Substitutions in a minibinder against PilT

A tryptophan on a helix of the bacterial twitching motility protein PilT lay at the heart of the site studied here, met by side chains from all three helices of a 64-residue minibinder.

Target sequence: MRVLIDTHAFLWWVEGDRPLAARARAALADQDNECLFSLASVWELAIKAGLGKLKLALPVRRYVVENVVANNFRLLEIRVPHLGRVESLPAHHGDPFDRLLIAQALEENLAVVTADPVFRKYGVKRIW

Starting binder: MSEPAYRFVLASNMFINAFLSGDPQFLKYAARQLLKAFKELSKEEAIERLEDFSRQLKEAIERS

Predicted structure:
């Protein structure tokens, strides 16, 4: 199964934090799943770390590179069809990064590991 | 290229350089400038510019 991990779920997985639900943890640990991490999430990490909302033990570059490699995640590019899909999304979610992840999930037919129940309002398969 | 598109290209280059530098304060500044420039883009400009930025960032990460 192809799975997109959202930004907060990635942080919780890497840090081993308790908020990551058991079903989400099982999906990320399953070696038969192709786990994807969006470049939109890399951009969001840079912003949130800079705002002090996240405390990373490493510079963002090293944090991303090392943990993407360590978990055998694949980077998901932002592509034209994803951006076209964002424009047609209903206004259930206001966060531009989450809207882009939803669009990518719909366009690429990905399940999403996310604590955010709003993803289901768009017809995205939510793993939590 | 429109002025907002040009500003986004410059901010994208600054973000990539800041990301590669490992300097957290530079990256914080660059990330905010990129978001500001993105918000100024038209729909059509955002499509082309963001795809190009995404490809450059992916390449930068993979070269590391």

Each step made one substitution in the parent sequence, the best design up to that point, and only improvements were carried forward. All structures, and all verdicts on whether binding rose, fell or held, were computed rather than measured.

The first step, Ile61Gln, changed a residue of the binder's third helix that rested against target Val42, Val64 and Leu75. For binding to PilT, it was predicted to be detrimental. The variant could not be placed reliably on the target, but a polar amide probably suited this hydrophobic patch poorly.

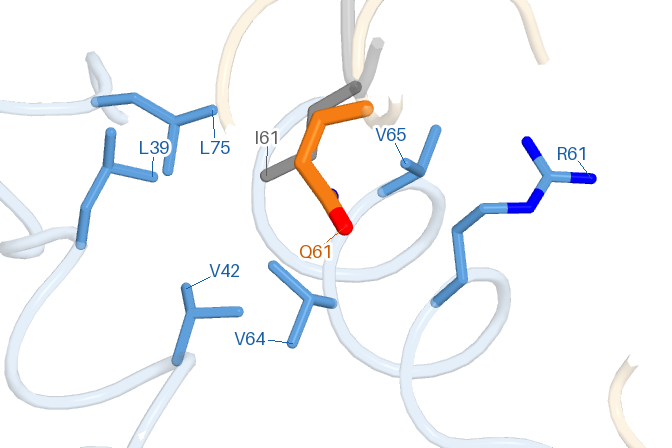
Ile61Gln near target Val42, Val64 and Leu75, with the old side chain gray, the new one orange and target residues blue. Here and below, any dashes link polar atoms that lie close in one sampled model; the text follows the consensus of the predictions, so the two can differ.

Ile47Val shortened a side chain on the same helix that touched target Val80 and Leu83. Predicted binding remained comparable. Valine kept only Val80, suggesting that the reach to Leu83 was dispensable.

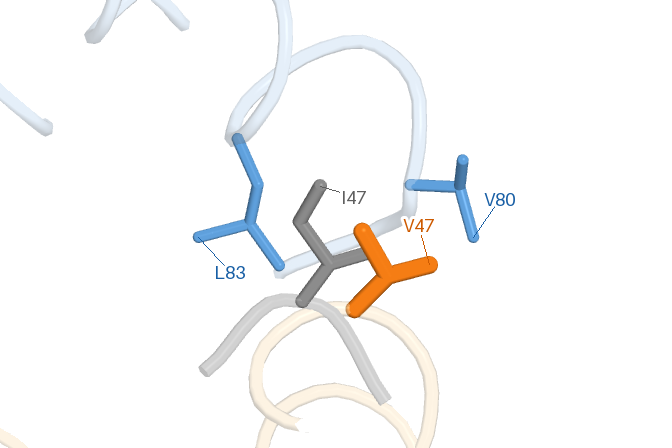
Ile47Val beside target Val80 and Leu83.

Leu27Trp, in the second helix, replaced a leucine lying against target Ala46 and Val60. The variant was modelled to be about as good a binder as the parent sequence. Tryptophan touched only Val60, so its extra bulk apparently found little to cover.

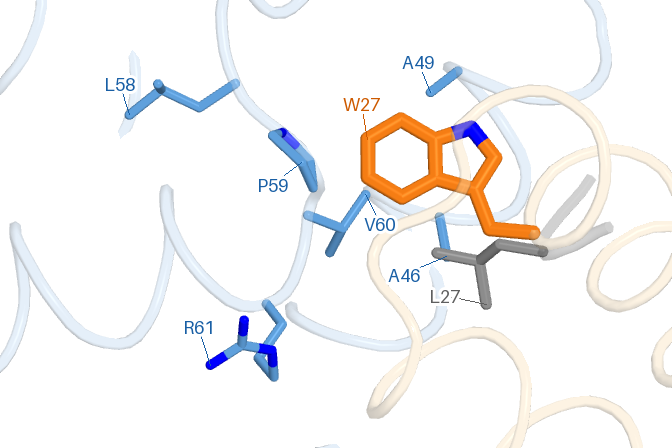
Leu27Trp near target Ala46, Ala49 and Val60.

Ser54Trp replaced a third-helix serine that sat against target Ile78 and hydrogen-bonded to its backbone. The computed effect on binding was detrimental. No dependable model of the complex emerged, though so close an approach to the target backbone probably left no room for an indole ring.

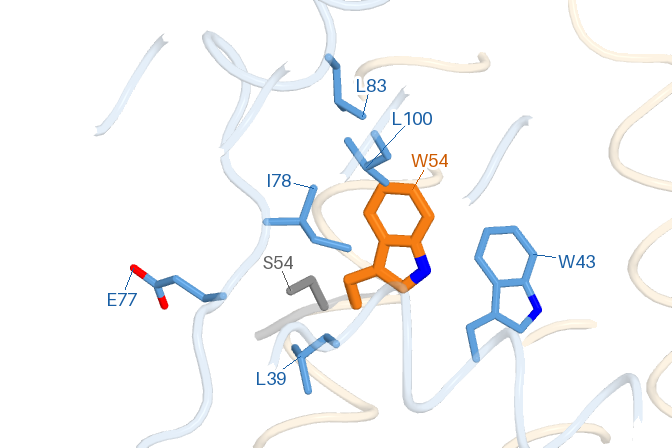
Ser54Trp among target Leu39, Trp43, Glu77 and Ile78.

Phe38Trp enlarged a second-helix ring whose only partner was target Trp43. Predicted binding improved greatly, and the variant became the parent sequence. The tryptophan kept Trp43 and also reached target Pro96, Phe97 and Leu100. Covering this additional nonpolar surface likely outweighed a contact lost between binder Leu50 and target Ile78.

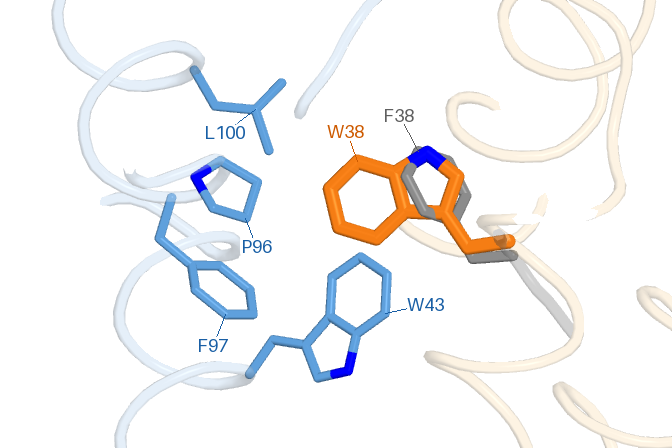
Phe38Trp with target Trp43, Pro96, Phe97 and Leu100.

Glu51Tyr changed a third-helix glutamate that lay against target Arg79 and Val80 and hydrogen-bonded to the Val80 backbone. The variant was predicted to be a far worse binder than the parent sequence. Tyrosine touched both residues but lost the hydrogen bond, a likely cause of the decline. Binder Ile61 also parted from target Val64.

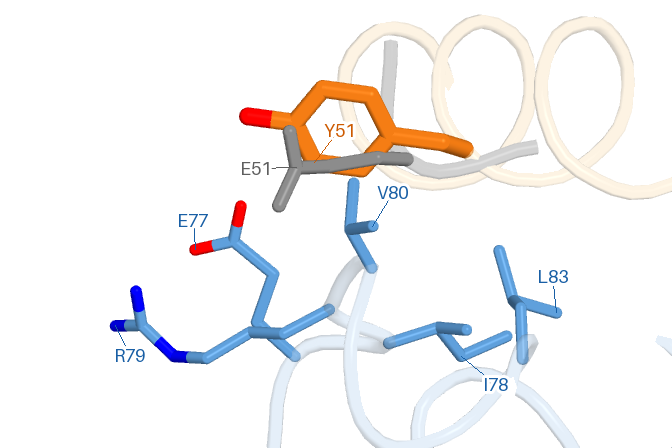
Glu51Tyr beside target Arg79 and Val80.

Ala31Glu replaced a second-helix alanine that, in this parent sequence, touched target Ile47. For modelled binding, the substitution was strongly detrimental. Glutamate still met Ile47, and binder Leu20 gained target Arg61, but binder Trp38 lost target Pro96 and Phe97. A long, charged side chain against nonpolar surface may have shifted the helix.

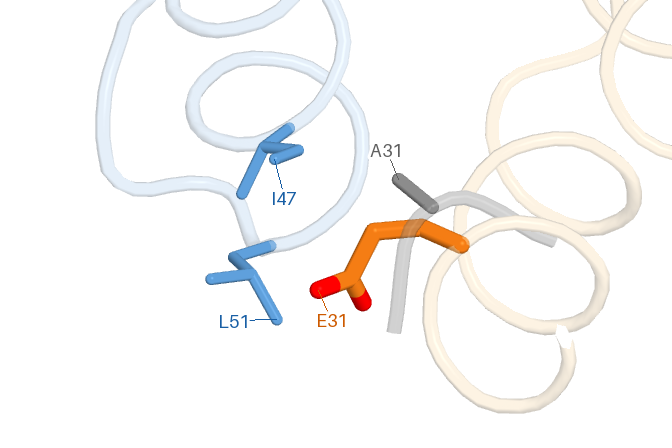
Ala31Glu beside target Ile47 and Leu51.

Glu51Asp shortened the glutamate that contacted target Arg79 and bonded to the Val80 backbone, while preserving its charge. Predicted binding deteriorated sharply. Aspartate touched Val80 but lost both Arg79 and the hydrogen bond, suggesting that negative charge was of little use without sufficient reach.

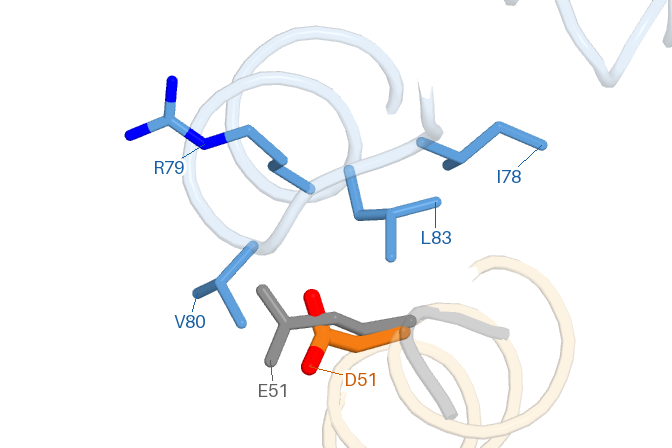
Glu51Asp near target Ile78, Arg79 and Val80.

Glu51Lys reversed the charge of that same partner of target Arg79 and Val80. This variant was computed to be a much worse binder than the parent sequence. Lysine touched only Val80, without the hydrogen bond, while binder Trp38 lost target Phe97 and binder Lys58 lost target Leu39. With tyrosine, aspartate and lysine all lacking the backbone bond, its loss was the simplest shared explanation.

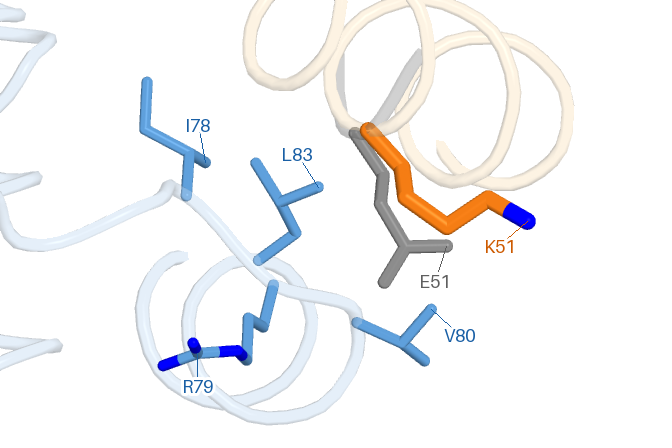
Glu51Lys near target Arg79, Val80 and Leu83.

Lys43Val replaced a third-helix lysine that formed a salt bridge with target Glu87. The substitution was predicted to be highly detrimental to binding. Valine still touched Glu87 but could not pair with its charge, which probably contributed. The contact between binder Ile61 and target Val64 also disappeared.

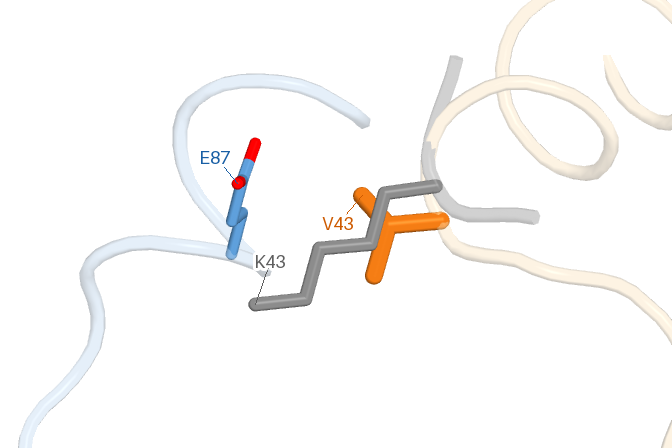
Lys43Val beside target Glu87.

Trp38Val put a small branched side chain in place of the ring spanning target Trp43, Pro96, Phe97 and Leu100. Modelled binding deteriorated greatly. Valine retained only Trp43 and seemed too short to cover the rest of the patch.

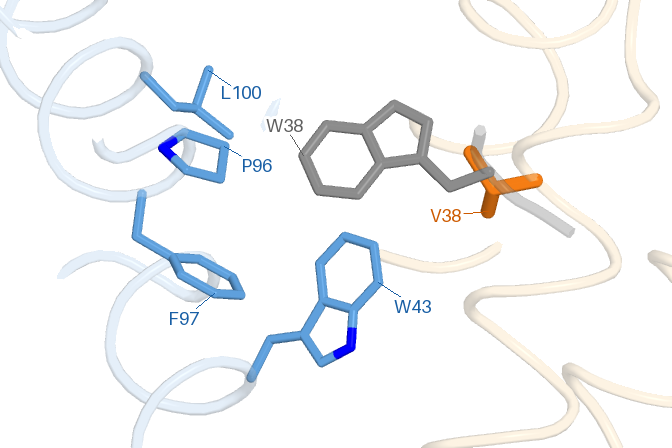
Trp38Val with target Trp43, Pro96, Phe97 and Leu100.

Leu57Met exchanged a third-helix leucine resting on target Val42. The variant was expected to bind about as well as the parent sequence, which stayed in place. Methionine only grazed target Leu39 and Val42, and binder Ile61 lost target Val64, so this position appeared to tolerate a looser hydrophobic fit.

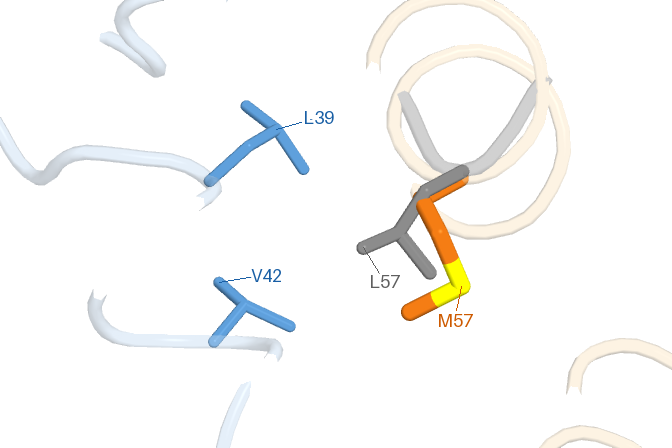
Leu57Met near target Leu39 and Val42.

Ala31Ser added a hydroxyl to the alanine facing target Ile47. For predicted binding, this was strongly beneficial, and the serine was carried forward. It touched target Leu51 as well as Ile47. Being small and uncharged, it may have fitted where glutamate did not, although no hydrogen bond to the target appeared and the added contact hardly explained so large a gain.

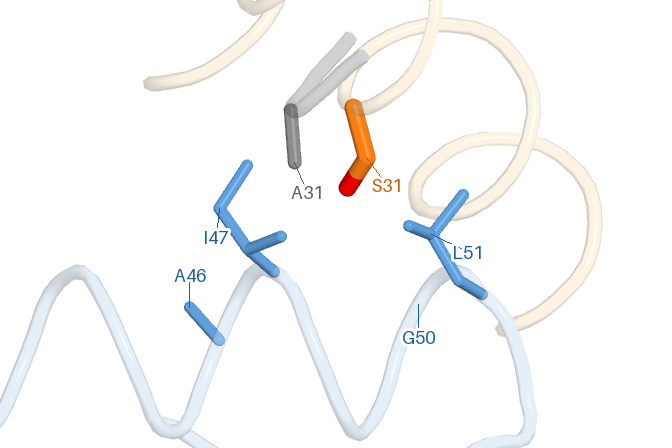
Ala31Ser among target Ala46, Ile47, Gly50 and Leu51.

Trp38Ile replaced the tryptophan, which in the new parent sequence touched target Trp43, Pro96 and Phe97. Computed binding deteriorated. Like valine, isoleucine reached only Trp43, implying that hydrophobicity alone could not stand in for the breadth of the indole.

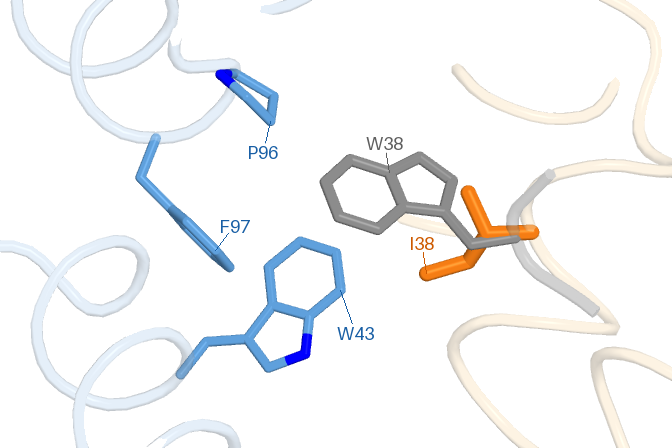
Trp38Ile with target Trp43, Pro96 and Phe97.

Arg63Tyr altered a loop residue near the binder's C-terminus whose backbone hydrogen-bonded to target Arg61. The variant was predicted to be about as good a binder as the parent sequence and was not kept. The bond persisted with tyrosine, presumably because it did not depend on the side chain.

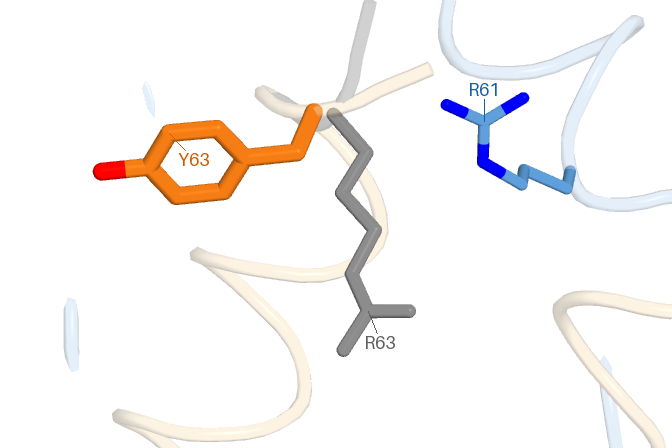
Arg63Tyr beside target Arg61.

Leu34Ile moved the branch point of a second-helix side chain lying on target Trp43. The modelled effect on binding was beneficial, and isoleucine joined the parent sequence. Its partner was still Trp43, so the contacts did not explain the gain, though a closer fit to the ring was one possibility.

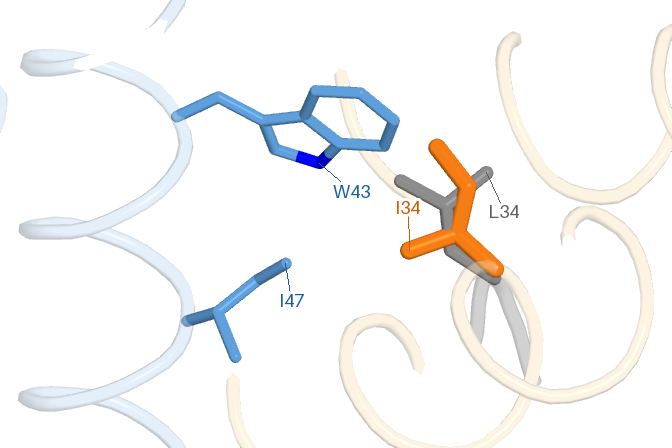
Leu34Ile near target Trp43 and Ile47.

Phe15Ile replaced a first-helix ring that lay against target Trp43, Ala46 and Ile47. Predicted binding deteriorated severely. Isoleucine made no lasting contact with the target, probably because it lacked the ring's reach. Binder Arg32 and Leu35 picked up target Leu51 and Phe97, respectively, but binder Glu51 lost target Arg79 and binder Ile61 lost target Val64.

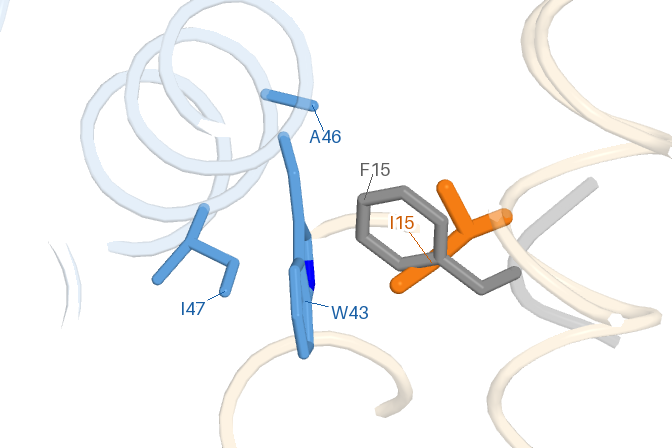
Phe15Ile with target Trp43, Ala46 and Ile47.

The best design overall was Ala31Ser/Leu34Ile/Phe38Trp. It had a confidently modelled interface and was predicted to bind far better than the starting binder.

Final binder: MSEPAYRFVLASNMFINAFLSGDPQFLKYASRQILKAWKELSKEEAIERLEDFSRQLKEAIERS

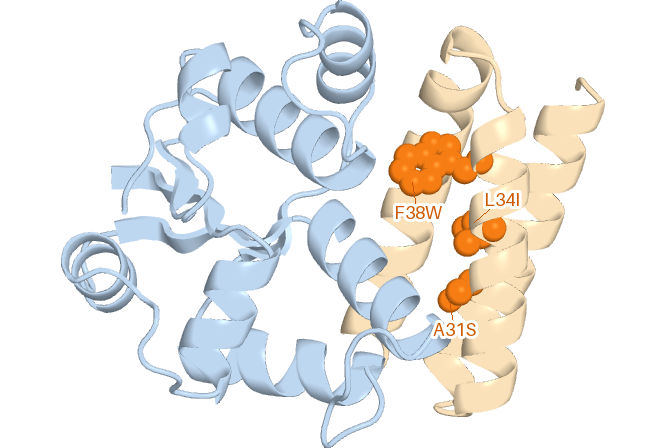
The whole final complex, with PilT pale blue, the binder pale orange and the side chains from Ala31Ser/Leu34Ile/Phe38Trp as orange spheres.

The predictions favored a binder that surrounded target Trp43 with well-shaped nonpolar side chains: phenylalanine at 15, isoleucine rather than leucine at 34, and tryptophan at 38, which extended to target Pro96, Phe97 and Leu100. Nearby, they favored a small, uncharged residue at binder position 31, with serine the best tried, and farther along the interface a hydrophobic one at 61. Among the binder's polar residues, they favored keeping Glu51 and Ser54, which bonded to the target backbone at Val80 and Ile78, and Lys43 beside target Glu87, although that salt bridge was not present in every model.

Binder positions 27, 47, 57 and 63 accepted the substitutions tried without predicted gain. The changes to avoid, by these predictions, were smaller branched side chains at 15 or 38, glutamate at 31, valine at 43, a bulky ring at 54, a polar amide at 61, and any replacement at 51 that gave up the backbone hydrogen bond.